User: How does a nanobody grip a surface where glycines and other small residues leave backbone exposed, with a few bulky hydrophobic and charged side chains nearby? The target is a bacterial acyltransferase, possibly just one domain of it.

Target sequence: MITPSELISFPGGRLEIGNSVYINRGTTISAFKSVTIGNNCQIGTHCIITDNDLHSAEDHLARPESRPVVIEDDTWLGTRVIVLKGVTIGRGSSIGAGSVVTRSIPRHSIAAGVPARVIRRLETR

Starting nanobody: QVQLQESGGGLVQAGGSLRLSCAVSGILSRMRMVYWYRQAPGKQRELVAIILYSGDTAYADSAKGRFTISRDNTKNTVYLQMDNLKPEDTAVYYCNAEDLAGLYWGQGTQVTVSS

Predicted starting complex, target first:
Amino acid sequence: MITPSELISFPGGRLEIGNSVYINRGTTISAFKSVTIGNNCQIGTHCIITDNDLHSAEDHLARPESRPVVIEDDTWLGTRVIVLKGVTIGRGSSIGAGSVVTRSIPRHSIAAGVPARVIRRLETR
Amino acid sequence: QVQLQESGGGLVQAGGSLRLSCAVSGILSRMRMVYWYRQAPGKQRELVAIILYSGDTAYADSAKGRFTISRDNTKNTVYLQMDNLKPEDTAVYYCNAEDLAGLYWGQGTQVTVSS
């Protein structure tokens, strides 16, 4: 199924998407420096994934650098999840719909909220 | 079109129990995540519990130890067992489910806990 979304890589930016990734309609991915999505990820509708804040890029005196975003293998992002710069979402994690992820999420976790918090670690050894 | 219908709400005294049901008109086992949310008057909607397609569950701090989310795929129904209810649990409770095609909401069921 062809799903309309916006995948934007700015000059000098890198957007890497692994195998068997599903990106649902209305999602925007903006890579100013680096956004990496691993294998077998499922990205819900209307997500925003960005490694930079365009507002900060207009500061003539001190331009903040972009910070890479990494969404590791086997990750599920629910509908309307926002992933901000510098975040790594660890392998096998699930992010609840409507969450705003401002800090990295450990592997095998369920996280949700605004801002997102880990609500359970799924240890499968 | 997937539809969700909550039931089981009502008036209960503090310390009591209720079981909410969310009937799914589609195939529940295809849902990647199912959530229970609640919204009290004048407050933002808040997450209560999540169940993943794997059967793994997670709970908000306000619900841990008192509430249990579960599902029965043969009845296409998700449950929220609520024990030791407190007046602050008074809210409209919504079920919410997500598959690859979209996100679906129920209309909500009122839970009122009297002191």

Reply: Exposed backbone offers hydrogen bonds, and hydrophobic side chains offer surfaces to pack against, so a binder has to match both polarity and shape. Every structure and outcome here comes from computation, with nothing measured. Each candidate is compared with the template, the best design so far. Numbering runs sequentially along each chain and follows no antibody scheme.

User: Binder Ala101, in CDR3, hydrogen-bonds through its backbone to target Arg25. Is mutating Ala101 to Asp bad news for binding?

Reply: No, the prediction is neutral, and the template stays. Asp101 only grazes Arg25 and the hydrogen bond is gone. An acid near an arginine might form a salt bridge, but none appears here.

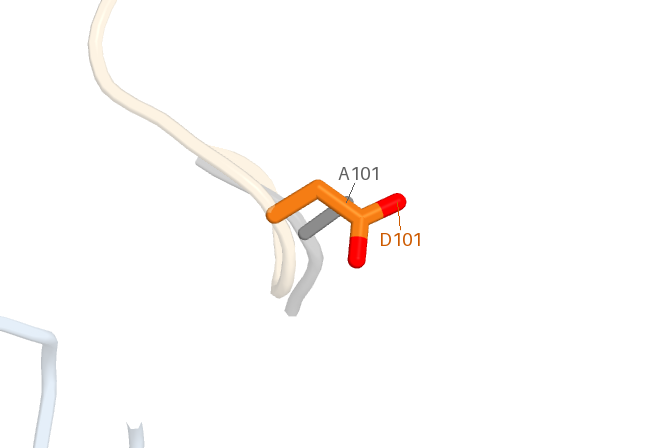
Ala101 to Asp, with the old side chain gray and the new one orange; target residues, blue in these close-ups, are too distant to be drawn here. Each close-up shows one of several predicted models, with close polar atoms joined by dashes; the text follows the consensus of the predictions, so the two can differ.

User: Binder Ala58, in CDR2, rests against target Ile110, Ile119 and Arg120. Would the Ala58 to Gln candidate be preferred over the template?

Reply: No, the template is predicted to bind far better. The candidate has no reliable bound structure. Alanine's methyl group probably fills a snug, largely hydrophobic spot that cannot take a longer, polar side chain.

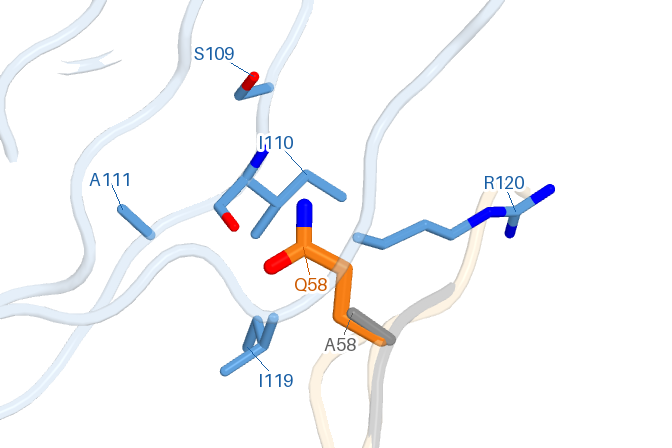
Ala58 to Gln, overlaid on the template's pose, with target Ile110, Ile119 and Arg120 among the residues drawn.

User: Next door, binder Tyr59 only brushes target Ile119. Does Tyr59 to Thr make the association less stable?

Reply: No, the modelled association becomes more stable, and this candidate becomes the template. Thr59 is just as marginal a contact for Ile119, while over in CDR1, binder Arg32 gains a hydrogen bond to the backbone of target Leu77. The binder may settle a little differently, but the local contacts do not explain the gain.

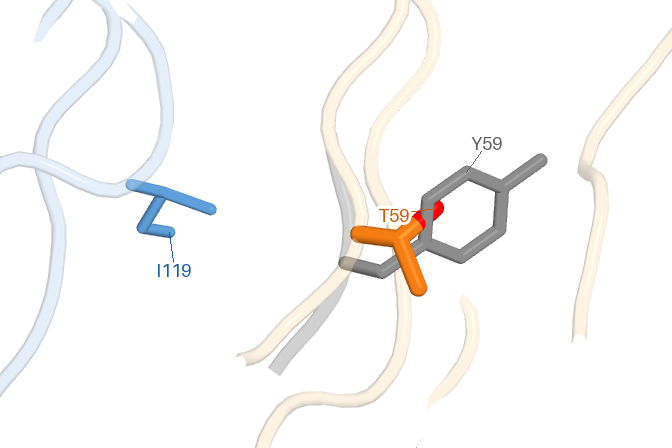
Tyr59 to Thr, beside target Ile119.

User: Binder Tyr53, in CDR2, lies against target Trp76. Does Tyr53 to Leu hurt binding?

Reply: No, predicted binding is about the same, so Tyr53 stays. Leucine also packs against Trp76, which suggests that a hydrophobic surface is enough here, with or without an aromatic ring.

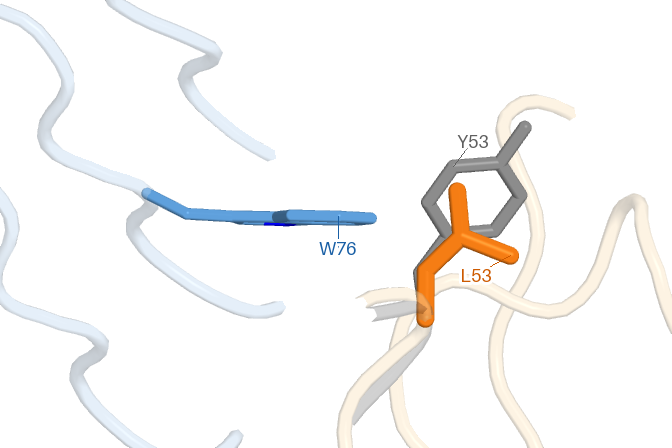
Tyr53 to Leu, beside target Trp76.

User: Binder Glu98, in CDR3, sits against target Gly78 and Thr79, and hydrogen-bonds to both the backbone and the side chain of Thr79. Would Glu98 to Leu engage the target better than the template does?

Reply: No, the prediction strongly favors the template. No dependable pose emerges. Leucine's side chain cannot form hydrogen bonds, so it would probably cover the polar groups of Thr79 without satisfying them.

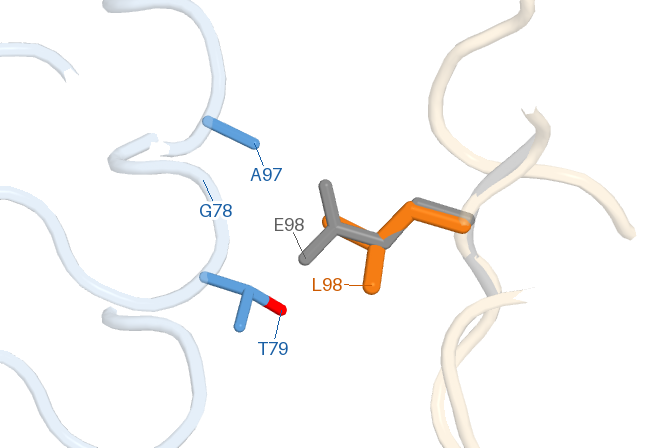
Glu98 to Leu, overlaid on the template's pose, with target Gly78, Thr79 and Ala97.

User: Binder Tyr35, in CDR1, covers target Gly96 and Ala97 and hydrogen-bonds to the Ala97 backbone. Does Tyr35 to Asp destabilize the complex?

Reply: Yes, the complex is predicted to be far less stable, and the binder cannot be placed with confidence. Such small target residues let a flat ring lie close to the backbone. Aspartate likely lacks the surface and reach to do so, and it brings a charge that is costly to bury.

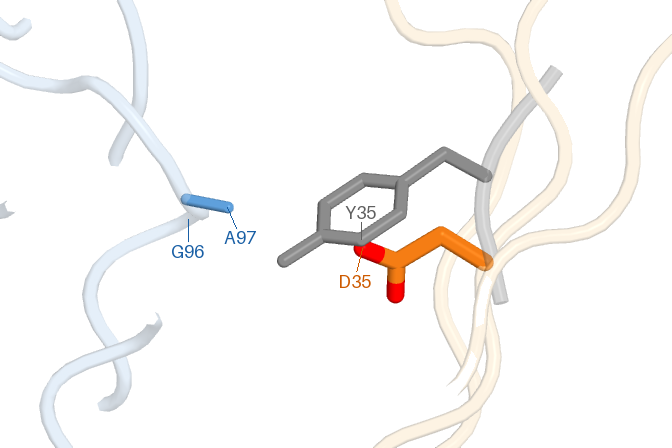
Tyr35 to Asp, with target Gly96 and Ala97.

User: Is Tyr35 to Lys, at that same contact with Gly96 and Ala97, bad news?

Reply: Yes, predicted binding suffers badly, with no trustworthy pose. Lysine has length and can donate hydrogen bonds, but a flexible, charged chain seems a poor substitute for a rigid ring.

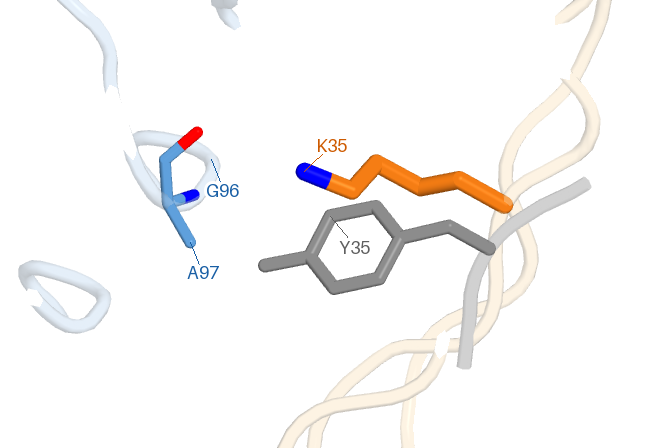
Tyr35 to Lys, with target Gly96 and Ala97.

User: Tyrosine bonds to the Ala97 backbone through its hydroxyl, and serine has one too. Would Tyr35 to Ser be preferred over the template?

Reply: No, the template is expected to bind far better, and the candidate's placement is uncertain. Serine holds its hydroxyl close to its own backbone, probably too far from Ala97, and offers little to cover Gly96.

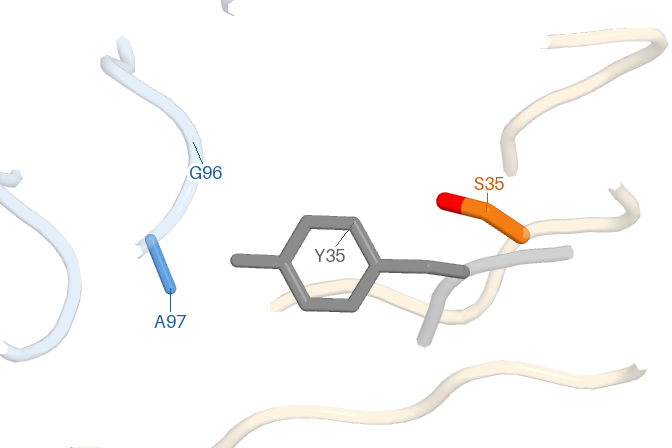
Tyr35 to Ser, with target Gly96 and Ala97.

User: Back at the binder's contact with Gly78 and Thr79, does Glu98 to Phe weaken the association?

Reply: Yes, the computed association is much weaker, and no convincing complex forms. Phenylalanine adds bulk but, like leucine, gives Thr79 no hydrogen-bond partner. Extra hydrophobic surface apparently cannot make up for that.

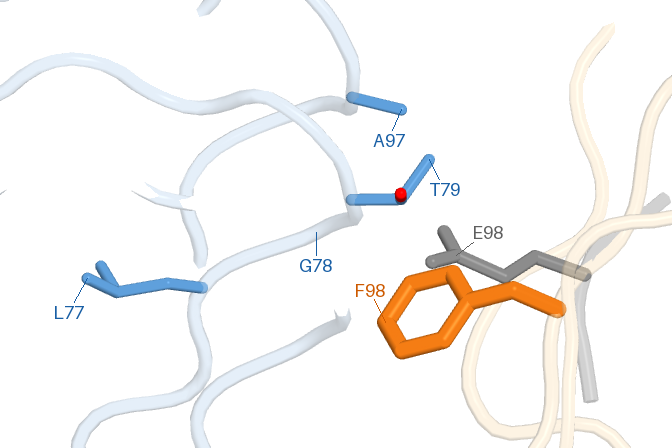
Glu98 to Phe, with target Leu77, Gly78, Thr79 and Ala97.

User: Binder Met33, in CDR1, leans on target Trp76. Is Met33 to His bad for binding?

Reply: Yes, predicted binding drops sharply. His33 still meets Trp76, but binder Arg32 loses its bond to the Leu77 backbone, and binder Glu98 loses both its packing on Gly78 and its bond to the Thr79 side chain. A stiff, polar ring may fit less well than pliable methionine and nudge nearby contacts out of register.

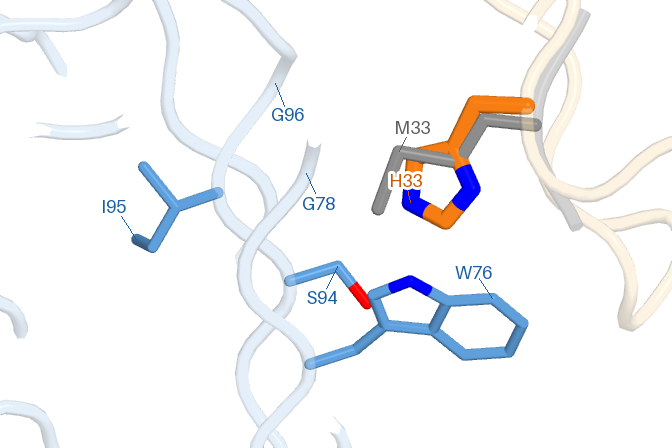
Met33 to His, with target Trp76, Gly78, Ser94, Ile95 and Gly96.

User: Would Glu98 to Lys, reversing the charge that faces Gly78 and Thr79, be favored over the template?

Reply: No, the template comes out far ahead in the prediction, and the candidate finds no reliable pose. Glutamate's carboxylate accepts hydrogen bonds, whereas lysine's ammonium group only donates them. It would be unable to pair with the backbone NH of Thr79.

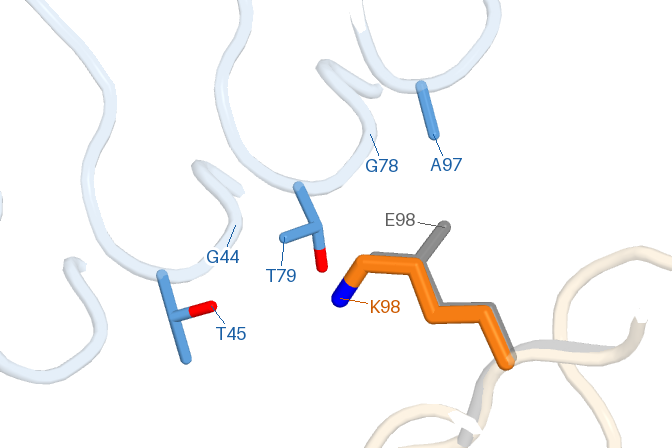
Glu98 to Lys, overlaid on the template's pose, with target residues including Gly78, Thr79 and Ala97.

User: Does Tyr35 to Arg, over Gly96 and Ala97, make the complex less stable?

Reply: Yes, far less stable according to the prediction, which leaves the binding mode unresolved. Arginine has a flat end group, but it is charged and sits on a flexible chain, so it probably cannot reproduce tyrosine's close fit.

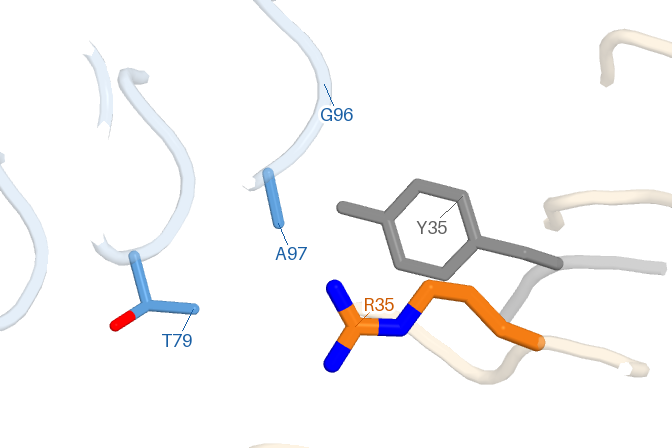
Tyr35 to Arg, with target Thr79, Gly96 and Ala97.

User: And Tyr35 to Asn, an uncharged amide facing those same two residues: does binding suffer?

Reply: Yes, the predicted loss is large, with no credible pose. Since neutral asparagine and serine both fare poorly, charge alone cannot be the trouble. The shared defect is more likely the missing ring, which both packs and positions a hydrogen-bonding group.

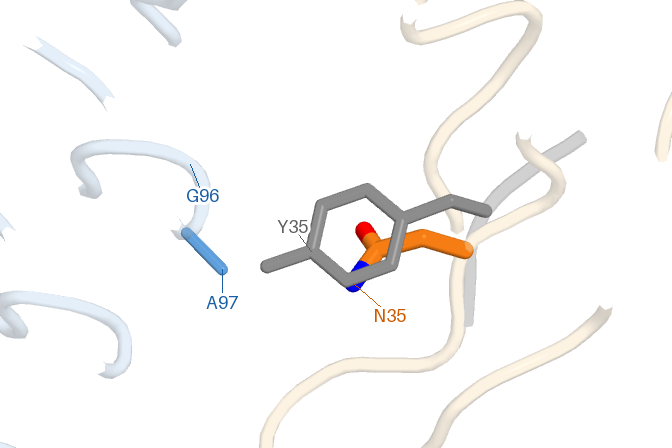
Tyr35 to Asn, with target Gly96 and Ala97.

User: Would Glu98 to Tyr, offering a hydroxyl where the carboxylate bonds to Thr79, be the preferred binder?

Reply: No, the template is predicted to be much better, and the candidate has no well-defined position on the target. The hydroxyl sits at the far end of a bulky ring, probably in the wrong place to replace the carboxylate's bonds.

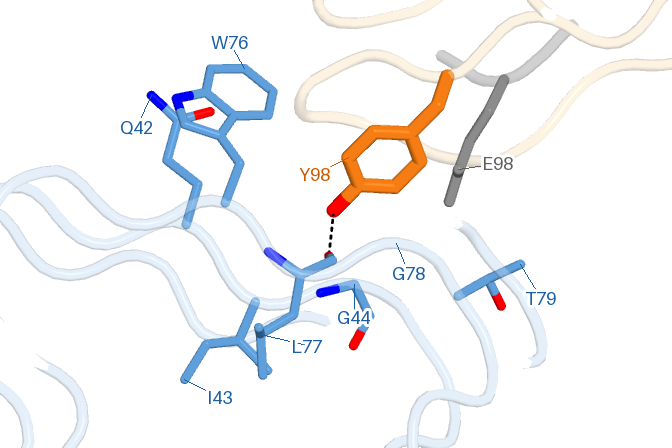
Glu98 to Tyr, with target residues including Gly44, Trp76, Gly78 and Thr79.

User: Binder Leu52, in CDR2, packs against Ser94 and Ile110 on the target's strands. Does Leu52 to Thr loosen the association?

Reply: Yes, the modelled association is less stable, though the drop is less severe than those at position 35. Thr52 hardly reaches either residue. Binder Thr57 gains a hydrogen bond to target Arg120, but binder Glu98 loses its bond to the Thr79 side chain. The shorter, more polar residue likely leaves this patch underfilled.

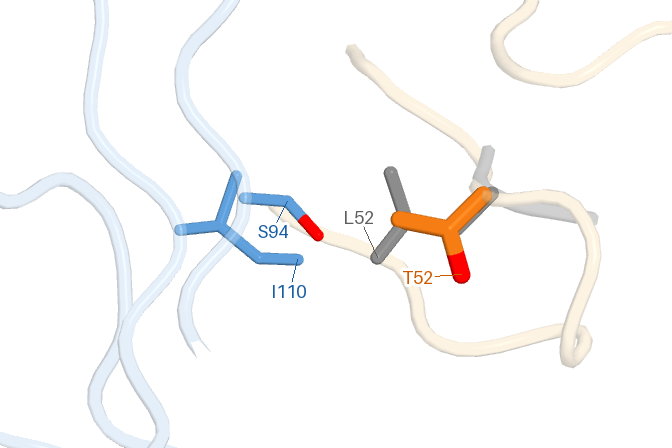
Leu52 to Thr, with target Ser94 and Ile110.

User: Binder Asp56, also in CDR2, touches target Leu122. Is Asp56 to Val bad news?

Reply: Yes, predicted binding suffers greatly. Val56 still packs on Leu122, and binder Arg32 loses its bond to the Leu77 backbone. These contacts do not account for so large a drop. One possibility is that aspartate supports a CDR2 turn that branched valine adopts poorly.

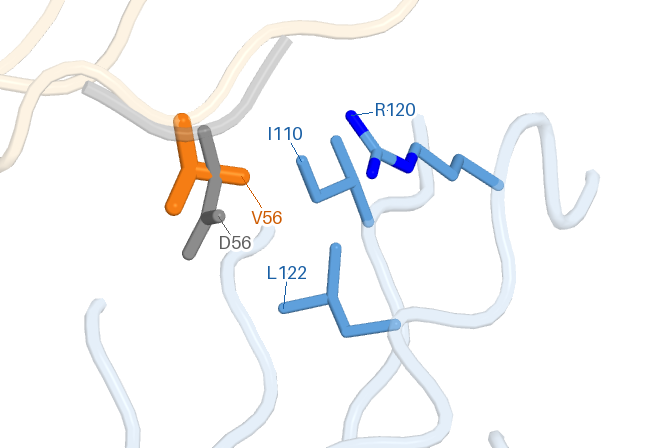
Asp56 to Val, with target Ile110, Arg120 and Leu122.

User: Returning to the binder's backbone bond with target Arg25, would Ala101 to Tyr be preferred over the template?

Reply: No, neither is predicted to bind better, so Ala101 stays. Tyr101 keeps the backbone bond and adds no new contact. With alanine, aspartate and tyrosine all faring alike, this side chain seems to contribute little.

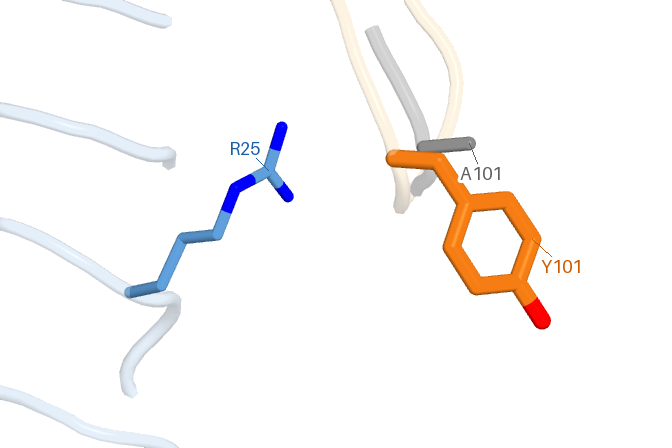
Ala101 to Tyr, beside target Arg25.

User: Does Glu98 to Asp, shortening the side chain that lies on Gly78 and bonds to Thr79, make the association less stable?

Reply: No, the predicted association becomes more stable, and this candidate becomes the template. Asp98 keeps both hydrogen bonds to Thr79 but no longer packs on Gly78 or Thr79. Binder Met33 now reaches Gly78, and binder Leu100 trades its contact with target Tyr22 for Gln42 and Gly44. The shorter acid probably preserves the key chemistry while letting its neighbors settle closer. The bond from binder Arg32 to Leu77 disappears, so it is evidently dispensable.

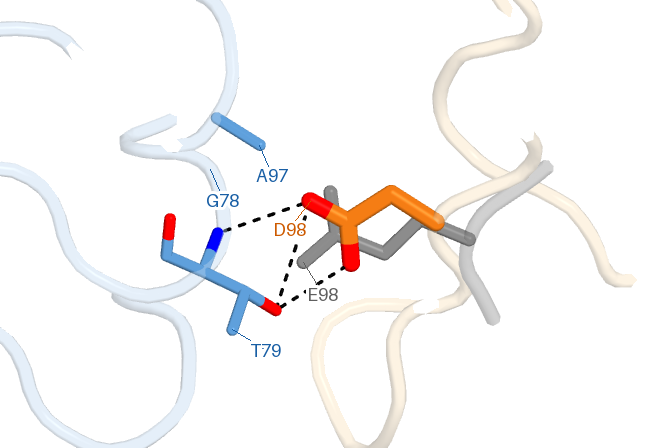
Glu98 to Asp, with target Gly78, Thr79 and Ala97.

User: Which design is best overall?

Reply: The one carrying Tyr59 to Thr and Glu98 to Asp. It is predicted to bind far better than the starting nanobody, and its interface is modelled with confidence.

Final sequence: QVQLQESGGGLVQAGGSLRLSCAVSGILSRMRMVYWYRQAPGKQRELVAIILYSGDTATADSAKGRFTISRDNTKNTVYLQMDNLKPEDTAVYYCNADDLAGLYWGQGTQVTVSS

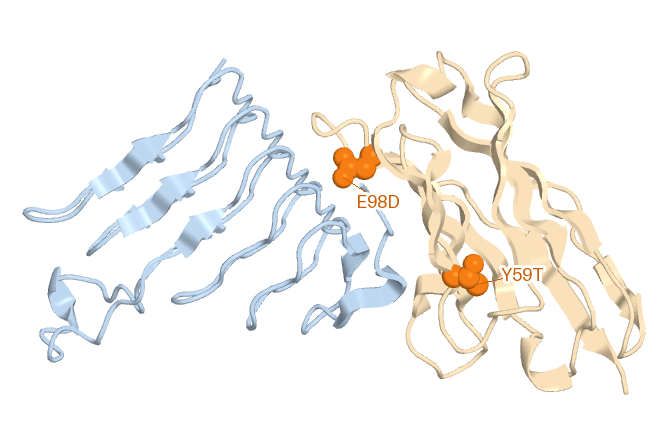
The whole final complex, with the target pale blue, the binder pale orange and the side chains that differ from the start as orange spheres.

User: So what does this target want from a binder?

Reply: The predictions favor two anchors on the target's loops. One is tyrosine at binder position 35, lying over Gly96 and Ala97 and bonding to the backbone; other aromatics are untested there. The other is a carboxylate at position 98 for Thr79, preferably aspartate.

Around these, they favor flexible, hydrophobic Met33 against target Trp76, Leu52 against Ser94 and Ile110, and small Ala58 beside Ile110, Ile119 and Arg120. Asp56 and Thr59 are also favored, for less clear reasons. Position 53 accepts tyrosine or leucine, and position 101 is permissive. Binder Thr57 and Leu100 add hydrogen bonds through their backbones, though neither is tested by mutation.

The predictions argue against small polar or charged residues at 35, hydrophobic, aromatic or positive ones at 98, histidine at 33, threonine at 52, valine at 56 and a long polar side chain at 58.